User: The target is the acetolactate synthase small subunit from unclassified Gemmatimonadota.

Target sequence: MSGDGATMAQALSLLLDRELLALNRAVGELRRRNLPIESLAVGPGDAPGQARLTVIVNTDDATAEMTMRKLHKLSGVQSATRFPVRDGVARELALVKVRVPPERHAELLDVCDMFKATVVAEPPEQAIVQLAGTGAFVLAFVRALERFGILEMTRSGAVALPCLPAE

Starting antibody Fv, numbered sequentially along each chain: VH: QVQLLESGAELARPGASVKLSCKASGYTFTDRATQWVRQRPGQGLEWIGAIDASSGLARYSQKFKGKATLTADTSSSTASMQLSSLASEDSAVYYCARGTVSMAYWGQGTSVTVSS VL: DIQMTQSPSSLSASLGGKVTITCKANQDIKDFLAWYQHKPGKGPRLLIYYAVFLASGISSRFSGSGSGRDYSFSISNLEPEDAATYYCLQNEDQTQTFGGGTKLEIK

Predicted starting complex, target first:
């Protein structure tokens, strides 16, 4: 059973009541455990009145399982699941604003083509580009854009789904 | 579908000039640079230069400054390379490619033979 | 212009085997390195971009690695159609530079 006991990226996926107190309880439990959180993302859940919190943490299977069980017991948590990220899919959205003088616009579009990114806005001598991908792919894209000068960037944090049934 | 159609083979005498063309389709020509690469017989690939059709600005490898002149005609979506003062070492296959940072789409190549 | 040193210049390997080709730049090229396959009578084919990422439609038998000045390219489970010449290309600055190429023969 390779990977047992080893630290790896773990996804914790919670369906919560759509209210701030439920989110606060979930984040509070994560804070109390002082887990090395890589990202937190919250959005609508599967049904009206639900929110989904996706947490990526770097920890071993046993700690992830224990944390998931504690989160599942919190008031306002409708379900909680856990899976290693390698057993599923995790993706995030990034928006990056870069300096692009007119003579470099074609170069920017080439970088975007290379990463399958999209230009979504073009302020004067600037561009805002978007990319969806893994954290590593997003980081590579950001590094590739450094040749233009990055003015600002925002990343959503990852959402994740298992490829196999969750434990 | 991105396609680059290069002009036909050229036979030239030393000292002459030749103009090679590369007609682009399947994308907005002014949104991407066109690059030029050559391969002499038995040799590796050499980057010649690139042209941005929207600005008309070209960049050249140091080796090809004065040898190659790149132009672009936006009305016909055609990039062109003029090779001047041809010598036997300019006999090669010349490729055009789309891109500034990487060349994912290539033409089939144009053979240029320089002989007396 | 940035200089690229590619090795080996030629290579012979058996079907099903694995080969590794290296490129070294004379300065940091910040992962702006691509790998191309070139067969006679065809235009070059992009395999790997930004040092490590597979181009669209390229088999995972191809892989890239490295950083800074030192980069590697590998082909696993060699097939007859892998016989070709392979080139690295740096594209970090406004000029670009190919490595000298590696001719791969399959025996």
């Amino acid at each position: 059973m390779s990977g047992d006991g080893a630290t790896m990226a773990q996804a914790l996926s919670l369906l919560l009541d759509r209210e701030l107190l439920a989110l606060n309880r979930a984040v509070g439990e994560l804070r109390r455990r002082n887990l090395p959180i890589e990202s937190l993302a919250v959005g609508p859940g599967d049904a009206p009145g639900q929110a989904r919190l996706t947490v990526i943490v770097n920890t071993d299977d046993a700690t992830a399982e224990m944390t998931m069980r504690k989160l599942h017991k919190l008031s306002g948590v409708q379900s909680a699941t856990r899976f290693p990220v390698r057993d599923g899919v995790a993706r995030e959205l990034a928006l990056v604003k870069v300096r692009v003088p007119p003579e470099r616009h074609a170069e920017l579009l080439d970088v975007c083509d290379m990463f399958k990114a999209t230009v979504v806005a073009e302020p004067p001598e600037q561009a805002i580009v978007q990319l969806a991908g893994t954290g590593a792919f997003v980081l590579a894209f950001v590094r590739a854009l450094e040749r233009f000068g990055i003015l600002e960037m925002t990343r959503s944090g990852a959402v994740a789904l298992p490829c196999l049934p969750a434990e | 579908q991105v396609q680059l159609l290069e002009s036909g083979a050229e036979l030239a005498r030393p000292g002459a000039s030749v103009k090679l063309s590369c007609k682009a389709s399947g994308y907005t020509f002014t949104d991407r640079a066109t690059q030029w690469v050559r391969q002499r017989p038995g040799q590796g690939l050499e980057w010649i230069g690139a042209i941005d059709a929207s600005s008309g600005l070209a960049r050249y490898s140091q080796k090809f400054k004065g040898k190659a002149t790149l132009t672009a005609d936006t009305s016909s979506s055609t990039a062109s390379m003029q090779l001047s003062s041809l010598a036997s070492e300019d006999s090669a296959v010349y490729y055009c490619a789309r891109g500034t940072v990487s060349m994912a789409y290539w033409g089939q190549g144009t053979s240029v033979t320089v002989s007396s | 212009d940035i200089q690229m040193t590619q090795s080996p210049s030629s290579l012979s390997a058996s079907l099903g085997g694995k080969v590794t080709i290296t490129c070294k730049a004379n300065q940091d090229i910040k992962d702006f390195l691509a790998w191309y396959q070139h067969k006679p009578g065809k235009g070059p084919r992009l395999l790997i971009y930004y040092a490590v990422f597979l181009a669209s439609g390229i088999s995972s038998r191809f892989s890239g690695s490295g950083s800074g000045r030192d980069y590697s390219f590998s082909i696993s489970n060699l097939e007859p159609e892998d016989a070709a010449t392979y080139y690295c290309l740096q594209n970090e600055d406004q000029t670009q530079t190919f490595g000298g190429g590696t001719k791969l023969e399959i025996k």

All structures and substitution effects here are inferred from computational predictions, not measured.

Can heavy Ala33Tyr with heavy Asp52Lys be regarded as beneficial for engaging the target?

Model: Yes, the pair is predicted to be beneficial. Heavy Ala33 and Asp52 only graze target Ala106, with the aspartate also brushing target Glu103. Both replacements pack against Ala106, and the lysine hydrogen-bonds to the backbone of target Pro102. Longer side chains may close a gap here, though neither can be credited alone. This mutant becomes the best design so far.

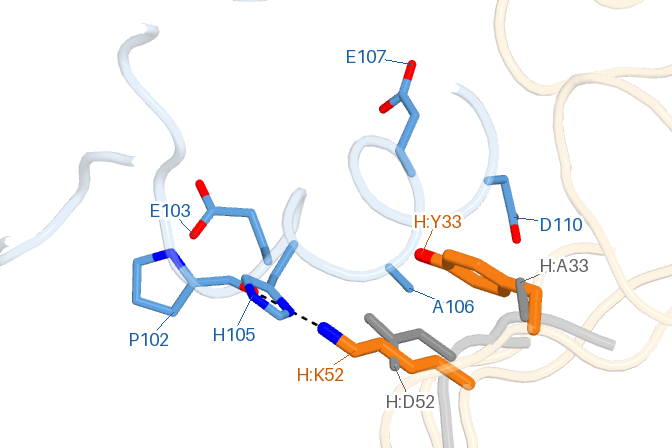
Heavy Ala33Tyr and Asp52Lys are shown with old side chains gray, new ones orange, and target residues, including Pro102, Glu103 and Ala106, blue. Dashes in these pictures mark polar contacts in a single prediction; the text follows the consensus of the predictions, so the two can differ.

User: Say we engineer heavy Arg32Tyr, Tyr33His and Arg98Asn into that design. Gain, loss, or no real change in binding?

Model: A large predicted loss. In the best design so far, heavy Arg32 lies against target Leu109 and forms salt bridges with target Asp110 and Asp113. Heavy Arg98 also pairs with Asp113, while heavy Tyr33 covers target Ala106. The mutant cannot be placed reliably, so its contacts are unknown, but removing positive charges opposite this acidic helix is a plausible cause.

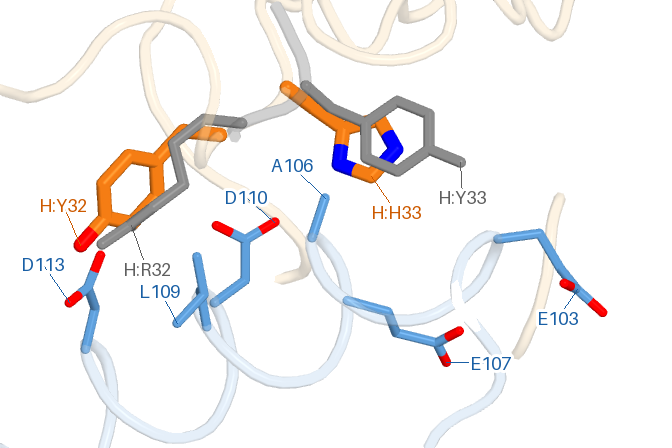
Heavy Arg32Tyr and Tyr33His are overlaid on the earlier pose beside target Ala106, Leu109, Asp110 and Asp113.

User: In which direction do heavy Thr100Arg and light Lys30Ser push binding?

Model: Sharply downward, in the prediction. Heavy Thr100 nestles against target Asp110, hydrogen-bonding through its backbone and side chain, whereas light Lys30 has no consistent contact. No dependable pose emerges for the mutant. Arginine might seem a natural partner for aspartate, but it may be too bulky here, although the light substitution could also contribute.

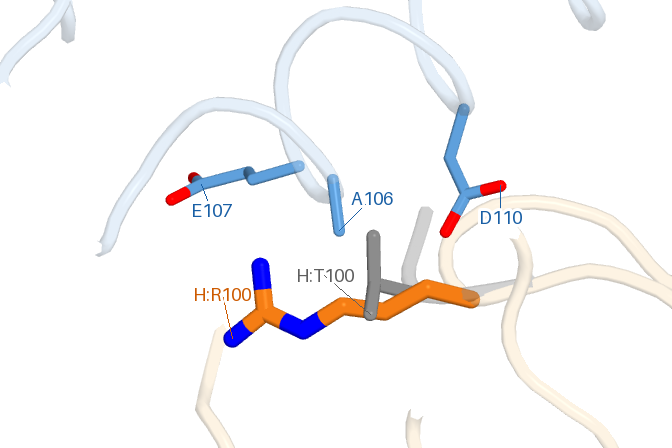
Heavy Thr100Arg appears with target Ala106, Glu107 and Asp110.

User: Does the mutant with heavy Asp31Gly, heavy Arg98Gln and light Phe53Asp hold the target more tightly?

Model: Seemingly not; its predicted grip loosens greatly. Beforehand, heavy Asp31 rests on target Leu109, heavy Arg98 pairs with target Asp113, and light Phe53 sits against target Phe115, Phe137 and Ala140. The new arrangement is uncertain. Glutamine cannot form a salt bridge, aspartate suits a hydrophobic patch poorly, and glycine offers little packing, so any of them could be responsible.

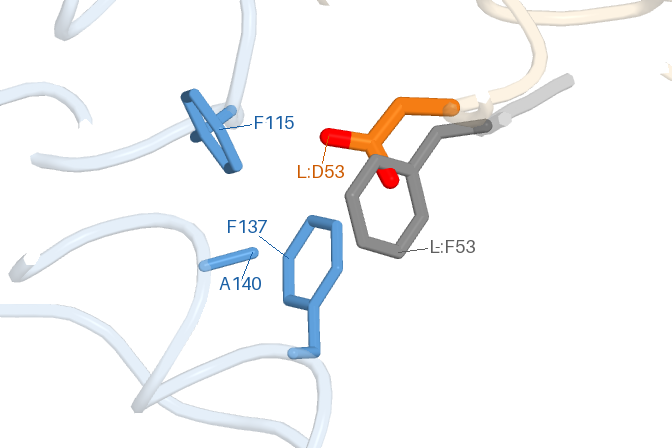
Light Phe53Asp is superimposed on the earlier pose with target Phe115, Phe137 and Ala140.

User: Can heavy Asp31Tyr, Tyr33Asn and Lys52Leu be regarded as beneficial?

Model: No, together they are predicted to be highly detrimental. They replace the residues that meet target Leu109, Ala106 and the Pro102 backbone, and leave no trustworthy pose to inspect. Losing the ring at heavy 33 or crowding heavy 31 might explain it, but the effects cannot be separated.

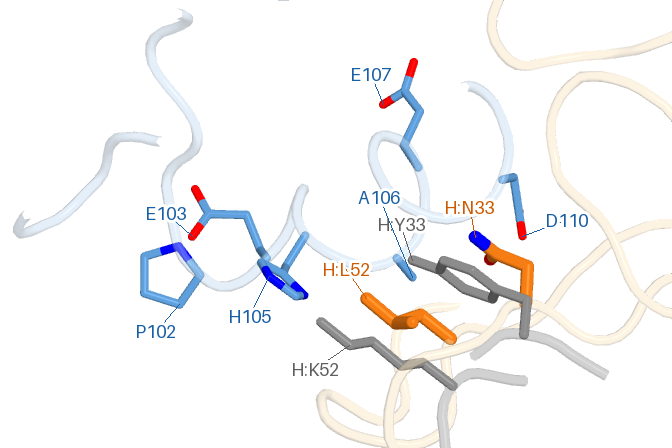
Heavy Lys52Leu and Tyr33Asn are drawn near target Pro102, Glu103 and Ala106.

User: Say we introduce heavy Thr100His and light Ser56Tyr. Gain, loss, or no real change?

Model: A steep loss is predicted. Heavy Thr100 hydrogen-bonds to target Asp110, while light Ser56 merely skims target Lys116. The mutant's contacts are unresolved. As with arginine, a larger residue at heavy 100 may spoil threonine's close fit, though again it is not changed alone.

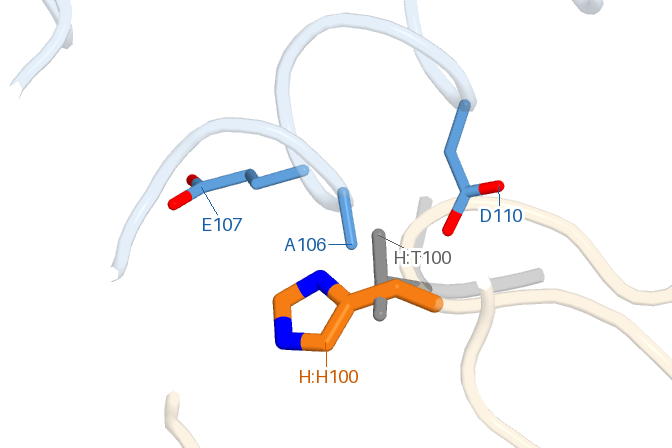
Heavy Thr100His is shown beside target Ala106, Glu107 and Asp110.

User: Which way do heavy Arg98His and light Asp93Glu push binding?

Model: Far downward, as modelled. Light Asp93 hardly reaches target Arg147, and glutamate keeps its charge. Suspicion therefore falls on heavy 98, where a shorter, mostly neutral histidine is unlikely to preserve the salt bridge to target Asp113. There is no reliable pose to confirm this.

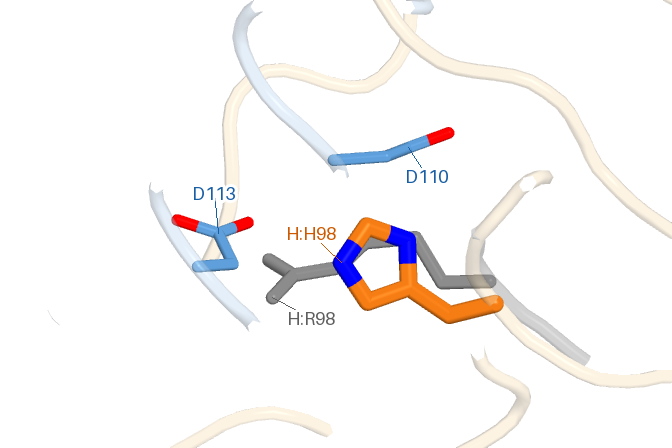
Heavy Arg98His appears with target Asp110 and Asp113.

User: Does the light Tyr50His and Phe53Met mutant hold on more tightly?

Model: Seemingly not; its computed grip is much weaker. Light Tyr50 covers target Phe115, Ala140 and Ala144, and light Phe53 extends that cover to target Phe137. Where the replacements sit is unclear, but this nonpolar patch may prefer broad aromatic rings to a polar histidine and a flexible methionine.

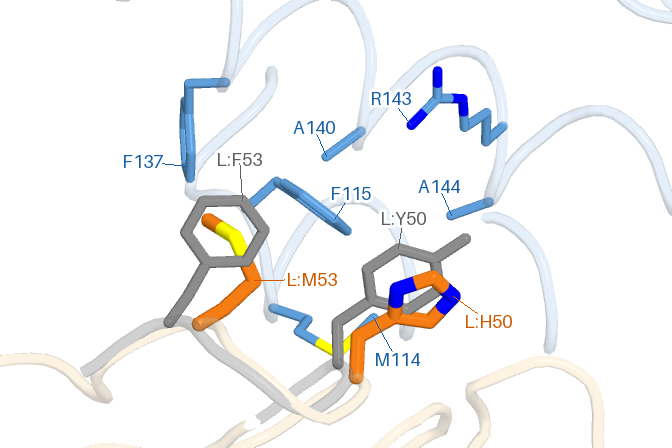
Light Tyr50His and Phe53Met are laid onto the earlier pose near target Phe115, Phe137, Ala140 and Ala144.

User: Can heavy Ser102Asp with light Tyr49Gly be considered beneficial?

Model: No, the pair is expected to be strongly detrimental. Light Tyr49, a framework residue, lies against target Met114 and Phe115 and hydrogen-bonds to the Met114 backbone. Heavy Ser102 just grazes that methionine. The mutant has no well-defined placement, but glycine presumably forfeits the tyrosine's contacts, and aspartate may be repelled by the acidic helix.

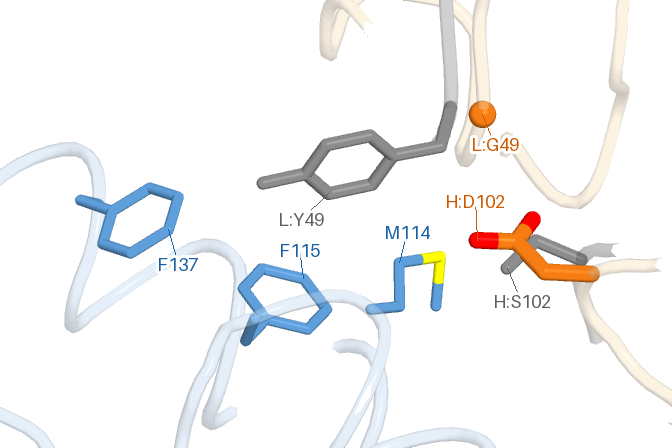
Light Tyr49Gly and heavy Ser102Asp are drawn with target Met114, Phe115 and Phe137.

User: Suppose we make heavy Gly99Asn and light Asn91Lys. Gain, loss, or no real change?

Model: A predicted loss. Heavy 99 shifts its glancing contact from target Asp110 to Asp113, and light 91 still only brushes target Arg147. Light aromatic residues gain packing against target Met114 and Phe137, but Asp110 loses its salt bridge with heavy Arg32 and its hydrogen bond with the heavy Thr100 backbone. Heavy Lys52's bond to target Pro102 also goes. The added packing apparently fails to offset these polar losses.

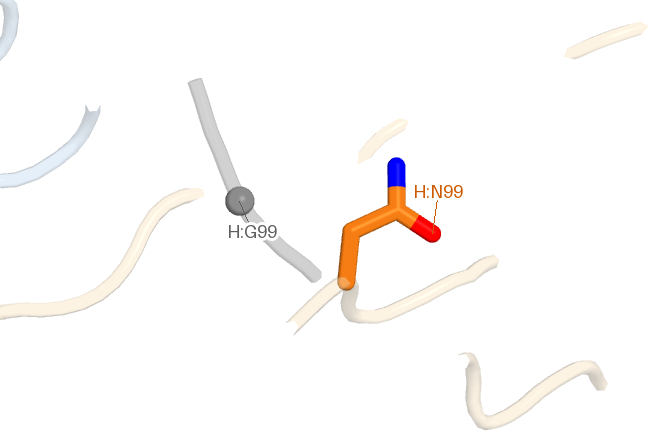
Heavy Gly99Asn is shown with the old binder laid onto the new pose.

User: In which direction do heavy Lys52Leu, heavy Ser102Asn and light Gln94Asp push binding?

Model: Upward, by prediction. Heavy Asn102 settles against target Met114, which serine scarcely reaches, and light Tyr50 now meets it too. However, heavy Leu52 gives up the bond to target Pro102 and only skims target Ala106, light 94 loses a hydrogen bond to target Glu107, and heavy Thr100 loses its packing against target Asp110. Better enclosure of Met114 may outweigh this, though the contacts do not fully explain the gain. This mutant is now the best design so far.

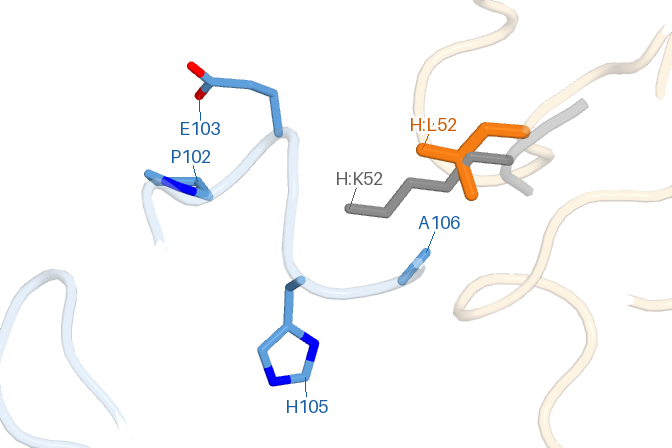
Heavy Lys52Leu appears beside target Pro102, Glu103, His105 and Ala106.

User: Does that design hold on more tightly with heavy Arg98Leu and Asn102Lys?

Model: Seemingly not; its modelled grip loosens greatly. Heavy Leu98 makes no lasting contact in place of arginine's salt bridge to target Asp113. Heavy Lys102 pairs with that aspartate instead and stays against target Met114, but heavy Arg32 loses its own bridge to Asp113. Packing also slips at target Leu109 and Ala140, despite new contacts with target Glu103 and Asp110. A nearby positive charge apparently cannot stand in for heavy Arg98.

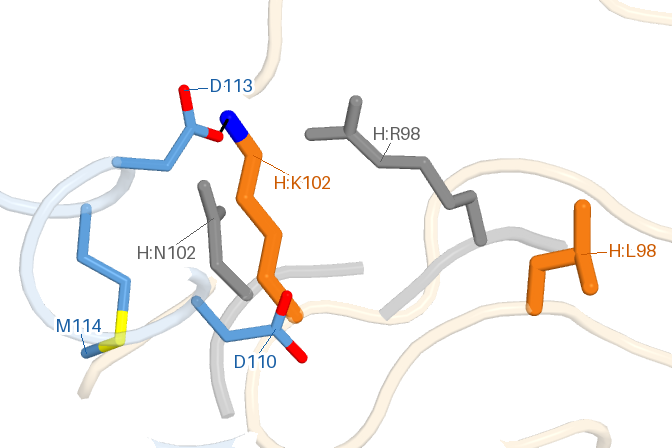
Heavy Arg98Leu and Asn102Lys are drawn with target Asp110, Asp113 and Met114.

User: Can heavy Asp31Asn with heavy Asn102Tyr be regarded as beneficial?

Model: Yes, a benefit is predicted. Heavy Tyr102 keeps asparagine's contact with target Met114 and spreads across target Asp110 and Asp113. Heavy 31 stays against target Leu109 while shedding a negative charge. Heavy Val101 leaves target Val111, but its backbone now bonds to Asp110, and light Phe32 reaches Met114. Broader packing and less repulsion could both help, and both substitutions are carried forward.

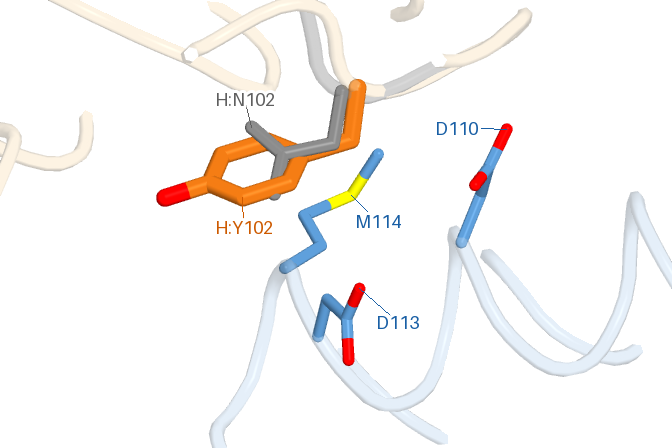
Heavy Asn102Tyr is shown with target Asp110, Asp113 and Met114.

User: Say we add heavy Ala53Pro and light Asn91Thr. Gain, loss, or no real change?

Model: No real change is predicted. Heavy 53 has no stable target contact as either residue. Light Thr91 picks up only a faint touch on target Arg147, and heavy Val101 regains target Val111. These differences seem peripheral, and neither substitution is kept.

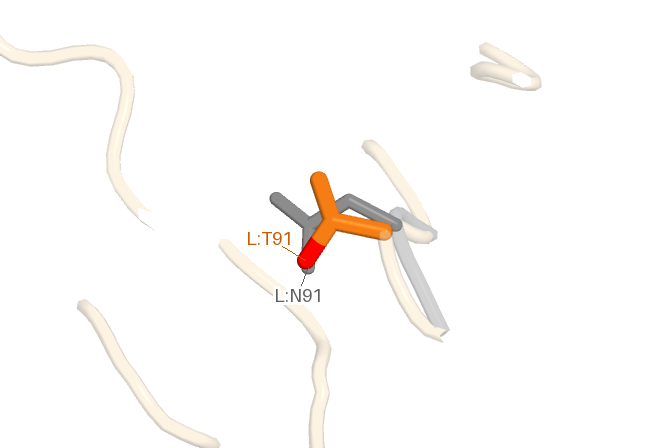
Light Asn91Thr is shown with no target residue close enough to draw.

User: Which design is best overall?

Model: The one carrying heavy Asp31Asn, Ala33Tyr, Asp52Leu and Ser102Tyr, plus light Gln94Asp. It is predicted to bind far better than the starting antibody.

Its sequence: VH: QVQLLESGAELARPGASVKLSCKASGYTFTNRYTQWVRQRPGQGLEWIGAILASSGLARYSQKFKGKATLTADTSSSTASMQLSSLASEDSAVYYCARGTVYMAYWGQGTSVTVSS VL: DIQMTQSPSSLSASLGGKVTITCKANQDIKDFLAWYQHKPGKGPRLLIYYAVFLASGISSRFSGSGSGRDYSFSISNLEPEDAATYYCLQNEDDTQTFGGGTKLEIK

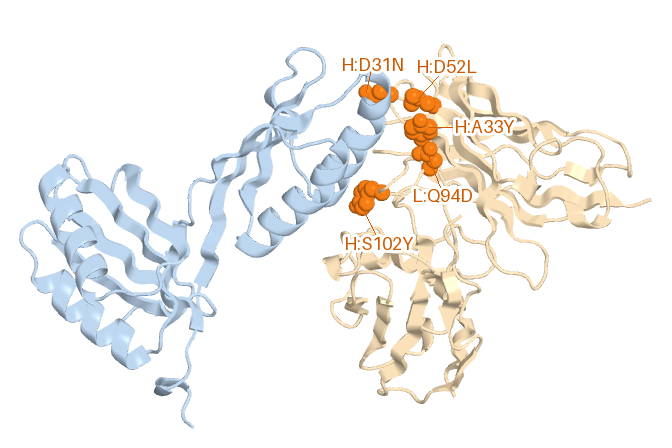
The final complex shows the target in pale blue, the binder in pale orange, and side chains that differ from the start as orange spheres.

User: What does this target want from a binder?

Model: The predictions favor arginines at heavy 32 and 98 opposite target Asp110 and Asp113, with a compact, hydrogen-bonding heavy Thr100 and a nonpolar heavy Val101 alongside. They also favor aromatic rings at light 32, 49, 50 and 53 over the hydrophobic surface around target Met114, Phe115, Phe137 and Ala144. Tyrosines at heavy 33 and 102 accompany gains, adding packing at target Ala106 and around Met114.

They disfavor mutants that remove those arginines, enlarge heavy 99 or 100, or trade away the tyrosines and phenylalanine at light 49, 50 and 53. Because every mutant combines substitutions, each single-position preference remains an inference.